The target is a DUF718 domain protein from Dikarya.

Target sequence: MWKPHAPPPTRVTKSPDPEPKRAVRRIAQIVKLKPEFVSKYKEVHAAVWPEVLEQIKACNIEDYSIFHDAGTGILFASFKYVGNDYTSDMERMRENPKVKEWWAMTDGFQESFVPGAHSSESGPPWWREVEEVFYLE

Starting antibody Fv, numbered sequentially along each chain: VH: EVQLVESGGGLVQPGGSLRLSCAASGFDSDINEIHWVRQAPGKGLEWVASIYNEDRLISYADSVKGRFTISADTSKNTAYLQMNSLRAEDTAVYYCARLIFNEEIYWGQGTLVTVSS VL: DIQMTQSPSSLSASVGDRVTITCRASQSIFIFLAWYQQKPGKAPKLLIYSARSLASGVPSRFSGSRSGTDFTLTISSLQPEDFATYYCQQDLTEPYTFGQGTKVEIK

Backbone model:
């Protein structure tokens, strides 16, 4: 068992040296899926709108997965962020009219774990970020 | 061949009771999501009740709430609609419909309920 | 409750005609609109789900479209077997309300 005062380094960066120094950011987040909307949630994610997919890619998000645990109702999402300016890219995401419509729909299927959160569009984050406790490349 | 078959309809006096059954056969999965939809003679379609058996979610139209009870028995692949305190306005053909994720919705042939003195 | 206002209530058309039926939701239902065909004495048959998606085995002359809360079913070239009553239904939230129906009669 390693000692807690010197935690092992995690591999938080994959960024190449030719660009400004930044880490590849791995993000994991959770939200509750309302049981009455499970079928609708799966249906819309089997055919995500092309404009939403294009914006996700344009905002430097890769390896995006969403998992559902039927027993708890939790949706678990994970992705890599590979860009230079996360805040700027997320603002671009929020400004896209098709993304806003997508979120208005999916927010209605979900219940946030974040106190004070009311929507994906504004305010506190709708999805609660969770801590990475292990990573193997 | 997949099939839904409703039964239990008939003539009943106001205030009476009937139990409708919706028997599923030929499906690869146990009954989960079942809807009852009715159609009064010469009229349009009206949603009545839904059950999501795995999620233990049940809902009713206001017009039947407190009088009708939807249930399912997976061991018999059958859903039920218990109808109590029947009124003349409950006269309709009653359809059961089954929704399966990534598949079409399936409908039975309907069973006629007539509430008349 | 979400009201579904369907128009027209009936129409007459000839074989080969382009037929358009509209349905308006009283509030946003996003894409959660289905179109059904019903022939006399038969159960409803699903034609379109999620506003635009064609159900399995449904001929390609049927199509659905959405503009905000306005939805349209189009039959590009009416066939004799398309003589029926058509219903829209919102399936976003309970109660899952239907439009009042459109009867399509062949001249």
């Amino acid at each position: 068992m390693w000692k807690p005062h010197a935690p092992p380094p995690t591999r938080v960066t994959k960024s190449p040296d030719p660009e400004p120094k930044r880490a590849v950011r791995r993000i994991a987040q959770i939200v509750k899926l309302k049981p009455e909307f499970v079928s609708k949630y799966k249906e819309v994610h089997a055919a995500v709108w092309p404009e939403v997919l294009e914006q996700i890619k344009a905002c430097n998000i890769e390896d995006y997965s969403i998992f559902h645990d039927a027993g708890t109702g939790i949706l678990f999402a994970s992705f890599k962020y590979v860009g230079n300016d996360y805040t700027s890219d997320m603002e671009r995401m929020r400004e896209n009219p098709k993304v806003k419509e997508w979120w208005a729909m999916t927010d209605g299927f979900q219940e946030s774990f974040v106190p004070g959160a009311h929507s994906s569009e504004s305010g506190p984050p709708w999805w609660r970020e969770v801590e990475e406790v292990f990573y193997l490349e | 061949e997949v099939q839904l078959v409703e039964s239990g309809g008939g003539l009943v006096q106001p205030g009476g009771s009937l139990r409708l059954s919706c028997a599923a056969s030929g499906f690869d999965s146990d009954i989960n999501e079942i809807h009852w939809v009715r159609q009064a003679p010469g009229k349009g379609l009206e949603w009545v009740a839904s059950i999501y058996n795995e999620d233990r979610l049940i809902s009713y139209a206001d017009s039947v709430k407190g009088r009708f009870t939807i249930s399912a028995d997976t061991s018999k692949n059958t859903a039920y609609l218990q109808m109590n305190s029947l009124r003349a306005e409950d006269t309709a053909v009653y359809y059961c419909a089954r929704l399966i994720f990534n598949e079409e919705i399936y409908w039975g042939q309907g069973t006629l309920v007539t509430v008349s003195s | 409750d979400i009201q579904m206002t369907q128009s027209p209530s009936s129409l007459s058309a000839s074989v080969g005609d382009r037929v358009t039926i509209t349905c308006r939701a009283s509030q946003s239902i996003f894409i959660f609109l289905a179109w059904y065909q019903q022939k006399p004495g038969k159960a409803p048959k699903l034609l379109i789900y999620s506003a635009r998606s064609l159900a399995s085995g449904v001929p390609s002359r049927f199509s659905g479209s959405r503009s905000g809360t306005d939805f349209t079913l189009t039959i590009s070239s009416l066939q004799p077997e398309d003589f029926a009553t058509y219903y829209c239904q919102q399936d976003l939230t309970e109660p899952y309300t239907f439009g009042q129906g459109t009867k399509v009669e062949i001249k």

All structures and outcomes here are computed rather than measured.

Q: In round 1, how would VH Asp55Tyr and VL Phe32Leu change predicted engagement? VH Asp55 grazes the target's Pro35, while VL Phe32 rests against its Lys40, Val44, Met105 and Phe109.

A: They weaken it greatly, leaving no reliable pose. Shrinking a ring that spans two target helices may be costly here, but the substitutions cannot be judged separately. The starting design remains the reference.

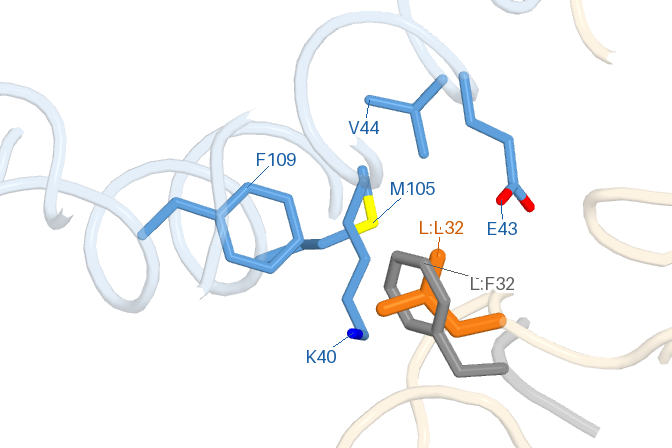
VL Phe32Leu near Lys40, Val44, Met105 and Phe109, with the old side chain gray, the new one orange and target residues blue. Dashes in these pictures mark polar contacts in a single prediction; the text goes by what most predictions agree on, which may be fewer bonds.

Q: True or false: with VH Phe101Met and VL Phe30Tyr, the starting design is predicted to bind less tightly. VH Phe101 lies against the target's Lys42, and VL Phe30 against its Ala104 and Met105.

A: True, by a wide margin, and the placement is again uncertain. Flexible methionine may pack less well, or tyrosine's hydroxyl may suit the nonpolar patch poorly. Neither is kept.

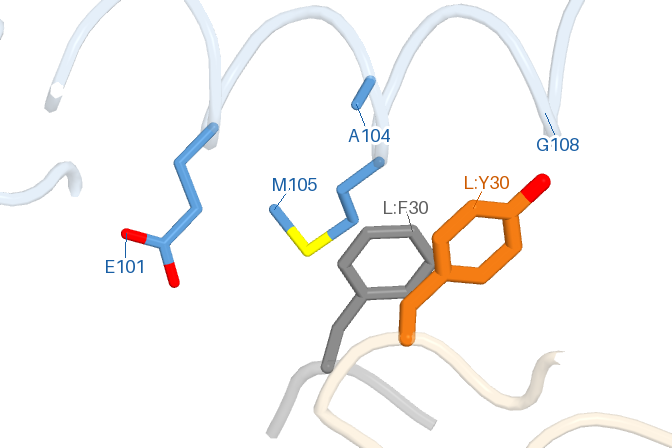
VL Phe30Tyr beside the target's Ala104 and Met105.

Q: Do VL Phe32Trp, Leu92Glu and Thr93Lys weaken or strengthen the modelled grip? VL Phe32 covers its two-helix patch, VL Leu92 brushes the target's Phe37, Lys40 and Phe109, and VL Thr93 has no steady partner.

A: They weaken it sharply, with no trustworthy pose, and are dropped. A bulkier ring and two new charges may be too much for a largely hydrophobic surface.

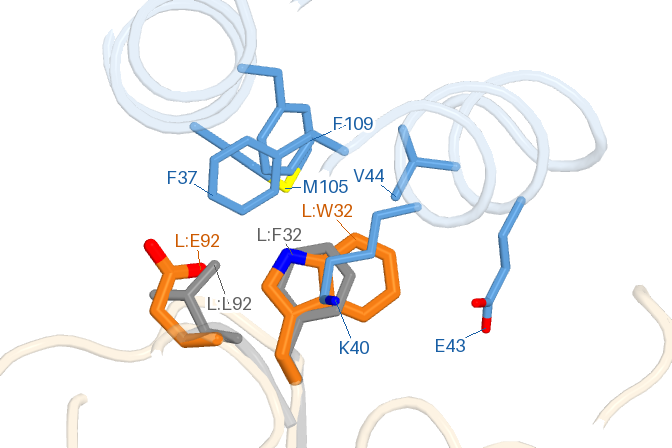
VL Phe32Trp and Leu92Glu, laid onto the earlier design's pose, near the target's Phe37, Lys40 and Phe109.

Q: Do VH Asp55Tyr, VH Phe101Ile and VL Ile31Tyr weaken the predicted interaction? The VH residues meet the target at Pro35 and Lys42 respectively, and VL Ile31 skims its Val44, Trp49 and Met105.

A: No, it tightens, and this becomes the reference. VH Tyr55 packs against Val38, and VH Ile101 against Ser39 and Lys42. VL Tyr31 reaches Trp49 and hydrogen-bonds to Lys98. Turning two glancing contacts into real packing probably helps, though the credit is shared.

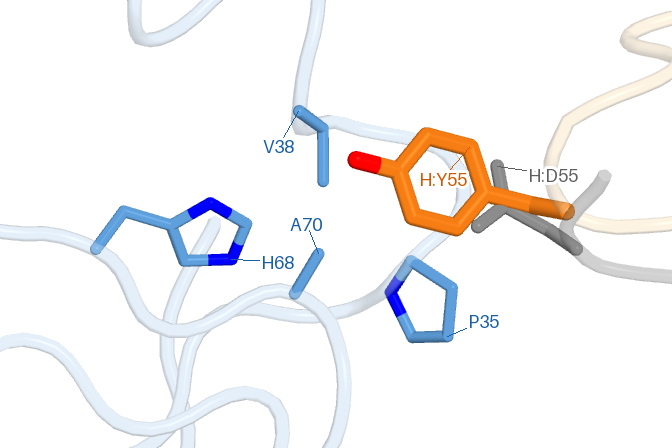
VH Asp55Tyr near the target's Pro35 and Val38.

Q: How would VH Leu57Val, VH Ile100Arg and VL Asp91Leu change predicted engagement? VH Leu57 sits on the target's Pro35 and Glu36, VH Ile100 has no lasting contact, and VL Asp91 now only grazes Lys40.

A: They strengthen it, and all three carry forward. VH Arg100, in CDR-H3, forms a salt bridge with the target's Glu43 and a hydrogen bond with Ser39. VL Leu91 bonds to Lys40 through its backbone, while VH Val57 retains just a light touch on Pro35. Nearby, VH Ile101 gains a backbone hydrogen bond to Glu43. Pairing that exposed acid with a positive charge is a plausible source of the gain.

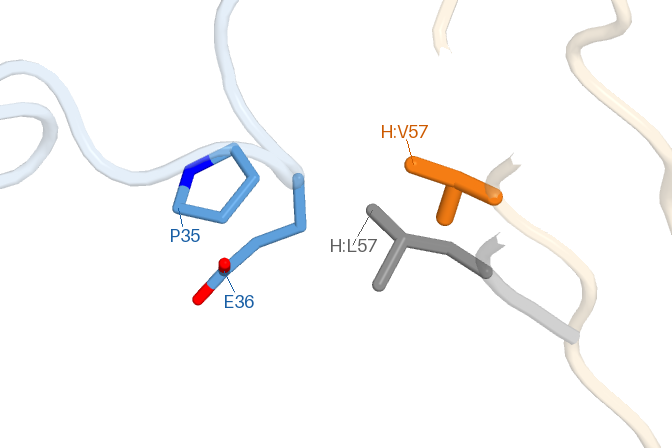
VH Leu57Val beside the target's Pro35 and Glu36.

Q: True or false: VH Ile101Leu, VL Phe30Leu and VL Tyr96Ile give looser predicted binding than the reference. VH Ile101 contacts the target's Lys40 and Glu43, VL Phe30 covers Ala104 and Met105, and VL Tyr96 brushes Lys40.

A: True, far looser, with no dependable pose, so the reference stands. All three replacements are hydrophobic, which suggests that shape matters too: leucine branches differently from isoleucine and lacks phenylalanine's flat face.

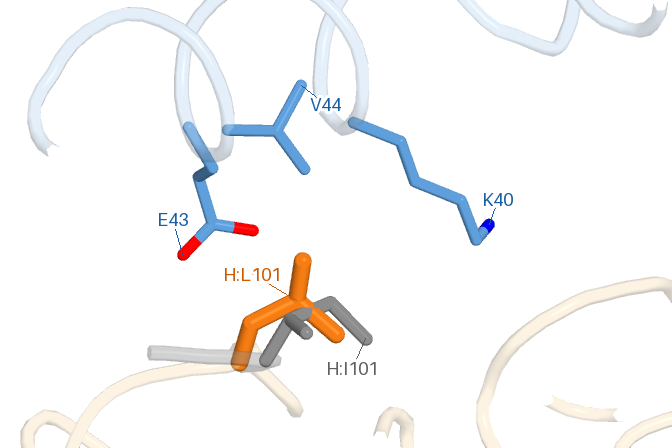
VH Ile101Leu near the target's Lys40, Glu43 and Val44.

Q: Do VL Phe32Ile, Leu91Gly and Leu92Phe loosen or tighten the modelled grip? VL Phe32 still spans both helices, and the two CDR-L3 leucines make backbone hydrogen bonds to the target's Lys40.

A: They loosen it and are discarded. VL Phe92 packs against Phe109, but VL Ile32 only skims Met105, and both bonds to Lys40 disappear. Glycine may leave the loop too flexible to hold them.

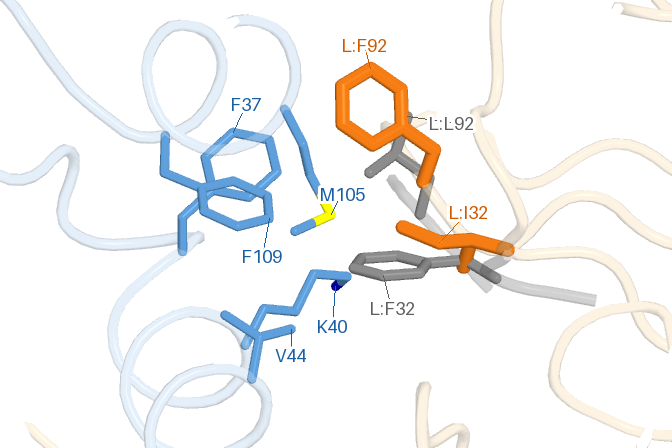
VL Phe32Ile and Leu92Phe near the target's Phe37, Lys40, Met105 and Phe109.

Q: Do VH Tyr52Phe, VH Asn102Ser and VL Tyr96Asp weaken the predicted interaction? Both tyrosines graze the target's Lys40, and VH Asn102 packs against and hydrogen-bonds to its Glu43.

A: No, it is essentially unaffected, and the reference stays. VH Phe52 settles on Ser39, VH Ser102 still bonds to Glu43, and VL Asp96 finds no steady partner. Small gains and losses may cancel.

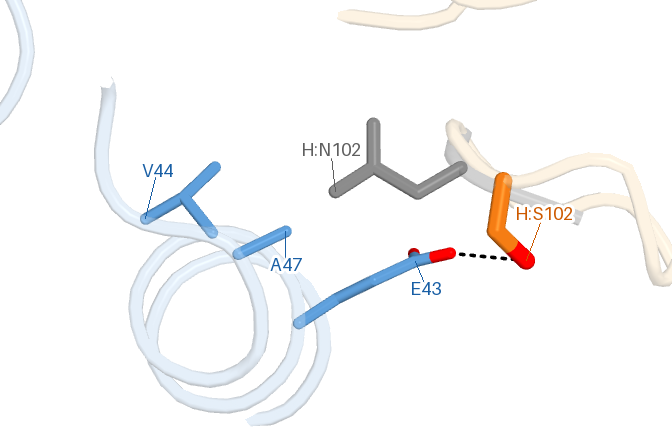
VH Asn102Ser near the target's Glu43 and Val44.

Q: How would VH Asn102Ser with VL Glu94Thr change predicted engagement? VH Asn102 holds the target's Glu43, whereas VL Glu94 makes no consistent contact.

A: They strengthen it, giving a new reference. VH Ser102 bonds to Glu43 through backbone and side chain, and VH Val57 now packs against Pro35, but VL Thr94 stays out of contact. These contacts do not clearly explain the gain. Removing a negative charge might help indirectly.

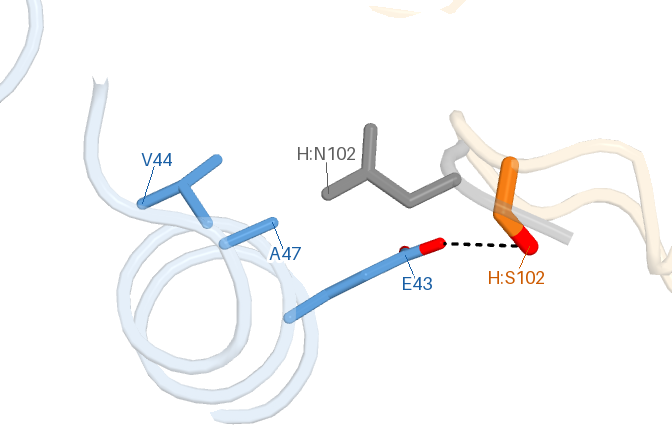
VH Asn102Ser beside the target's Glu43, Val44 and Ala47.

Q: True or false: VH Ser102Thr, VL Phe30Ile and VL Leu91Glu reduce predicted affinity. The original residues contact the target at Glu43, at Ala104 and Met105, and at Lys40, respectively.

A: True, and severely, leaving no credible pose. None is kept. Tyrosine, leucine and isoleucine at VL 30 have each accompanied such a collapse, which points to a need for phenylalanine, although other substitutions were always present.

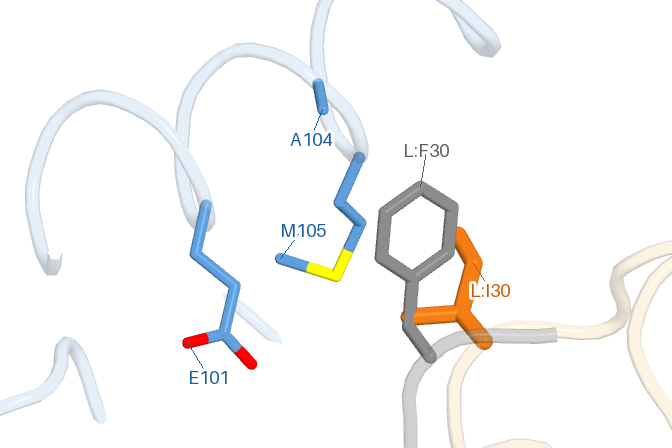
VL Phe30Ile near the target's Glu101, Ala104 and Met105.

Q: Do VH Tyr55Asn, VH Arg100Leu and VL Leu91Trp weaken or strengthen the modelled grip? VH Tyr55 touches the target's Val38 and Ala70 and bonds to Lys42. VH Arg100 holds Glu43 and Ser39, and the VL Leu91 backbone holds Lys40.

A: They weaken it, so the reference is unchanged. VH Asn55 bonds to the Pro35 backbone instead, and VL Trp91 preserves the Lys40 bond. VH Leu100 loses steady contact, and VH Ile101 and Ser102 also lose their bonds to Glu43. The likeliest reading is that arginine anchors this loop.

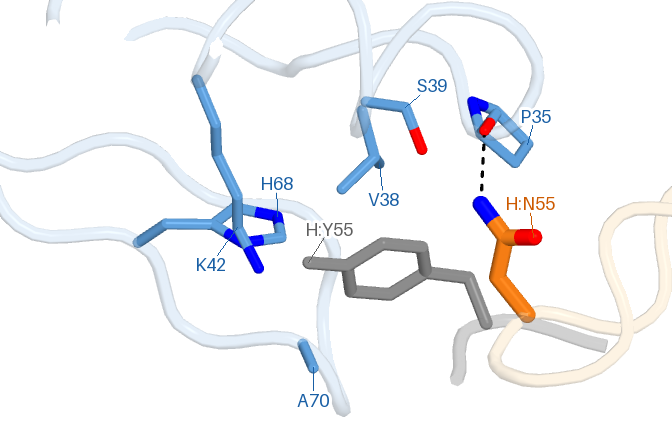
VH Tyr55Asn near the target's Pro35, Val38, Lys42 and Ala70.

Q: Do VH Tyr55Thr, VH Glu103Asp and VL Phe32Leu weaken the predicted interaction? VH Tyr55 contacts the target's Val38, Lys42 and Ala70, VH Glu103 has no stable partner, and VL Phe32 lies on Lys40, Val44, Met105 and Phe109.

A: No, it tightens, and this is the new reference. VH Thr55 keeps only Val38, VH Asp103 remains unengaged, and VL Leu32 just brushes Lys40 and Met105. VH Ser102 even loses its bonds to Glu43, so the contacts do not account for the gain. VL Phe32Leu was also part of round 1's steep decline, which suggests that its effect depends on the surrounding residues.

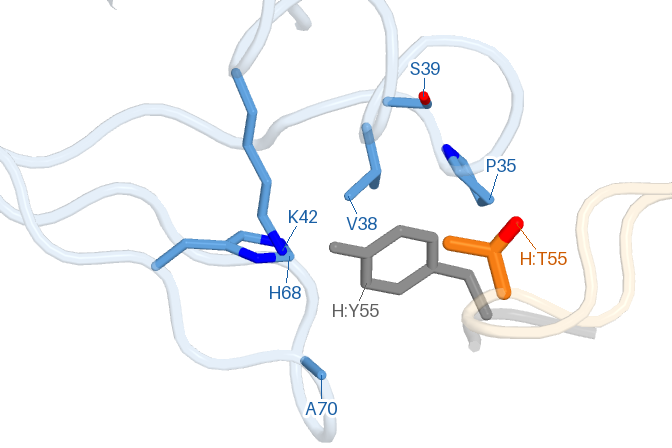
VH Tyr55Thr near the target's Val38, Lys42 and Ala70.

Q: How would VH Tyr52Asp, Thr55Tyr and Ile105Thr change predicted engagement? VH Tyr52 now rests on the target's Ser39 and VH Thr55 on Val38, while VH Ile105 has no regular contact.

A: They leave it about the same and are not adopted. VH Asp52 hydrogen-bonds to Ser39, VH Tyr55 regains the Lys42 bond, and VH Thr105 stays unengaged. VH Val57 loses its packing on Pro35, perhaps offsetting the new bonds.

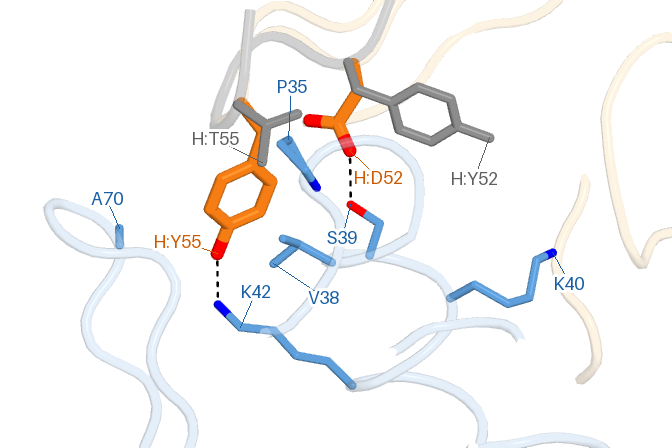
VH Thr55Tyr and Tyr52Asp near the target's Val38, Ser39 and Lys42.

Q: True or false: VH Tyr52Asp and Thr55Tyr alone, replacing the residues on the target's Ser39 and Val38, lower predicted affinity.

A: False; it is roughly equal, and the reference holds. The same two hydrogen bonds form and the Pro35 packing again goes. The similar result with and without VH Ile105Thr suggests that this substitution matters little.

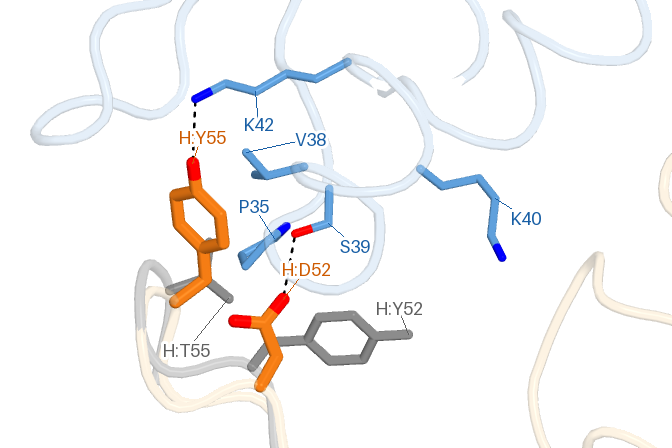
VH Thr55Tyr and Tyr52Asp beside the target's Pro35, Val38, Ser39 and Lys42.

Q: Do VH Tyr52Asp and Thr55Tyr, joined by VH Asn32His, weaken or strengthen the modelled grip? The first two positions face the target's Ser39 and Val38, and VH Asn32 grazes Ser39.

A: Neither; it is essentially unchanged, and none is kept. The Ser39 and Lys42 bonds recur, while VH His32 makes no steady contact. Such bonds may do little more than replace bonds to water.

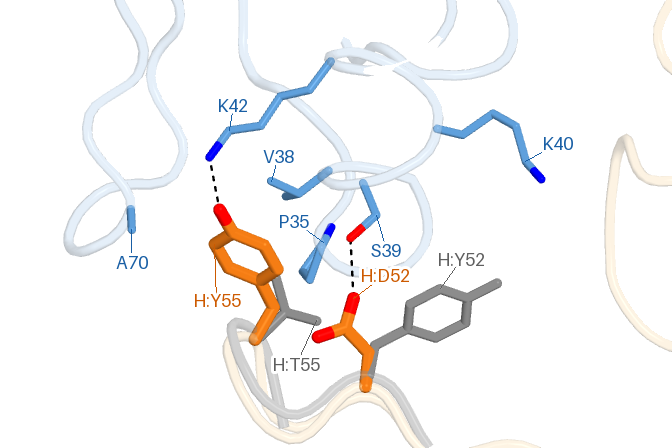
VH Thr55Tyr and Tyr52Asp near the target's Val38, Ser39, Lys42 and Ala70.

The best design is the one from round 12, which has a confidently modelled interface and is predicted to bind far better than the start. It carries VH Asp55Thr, Leu57Val, Ile100Arg, Phe101Ile, Asn102Ser and Glu103Asp, with VL Ile31Tyr, Phe32Leu, Asp91Leu and Glu94Thr.

Its sequence: VH: EVQLVESGGGLVQPGGSLRLSCAASGFDSDINEIHWVRQAPGKGLEWVASIYNETRVISYADSVKGRFTISADTSKNTAYLQMNSLRAEDTAVYYCARLRISDEIYWGQGTLVTVSS VL: DIQMTQSPSSLSASVGDRVTITCRASQSIFYLLAWYQQKPGKAPKLLIYSARSLASGVPSRFSGSRSGTDFTLTISSLQPEDFATYYCQQLLTTPYTFGQGTKVEIK

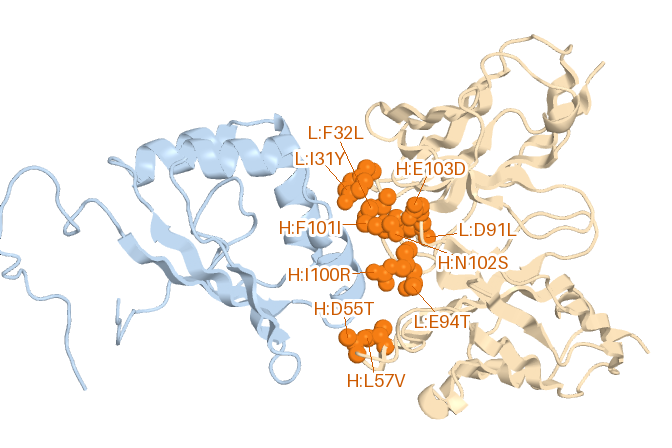
The whole final complex, with the target pale blue, the binder pale orange and side chains that differ from the start as orange spheres.

On the target helix running from Val38 to Val44, the predictions favor a mix of charge pairing and compact packing. VH Arg100 pairs with Glu43, VH Glu54 pairs with Lys42, and VH Ile101 packs against Lys40, Glu43 and Val44. The backbone at VL 91 holds Lys40, with leucine as the preferred side chain. CDR-H2 is more forgiving: threonine or tyrosine at VH 55 can cover Val38, while VH Val57 meets Pro35 and Glu36.

Across the neighboring hydrophobic surface, they favor VL Phe30 on Ala104 and Met105, VL Tyr31 on Trp49 and Met105, VL Leu92 on Phe109 and VL Thr93 on Phe37. Framework residue VL Arg66 adds a salt bridge to the target's Glu101.

The changes to avoid, all inferred from combined substitutions, are replacing VL Phe30 or VH Arg100, placing methionine or leucine at VH 101 or tryptophan at VL 32, and putting glycine at VL 91 or glutamate at VL 91 or 92.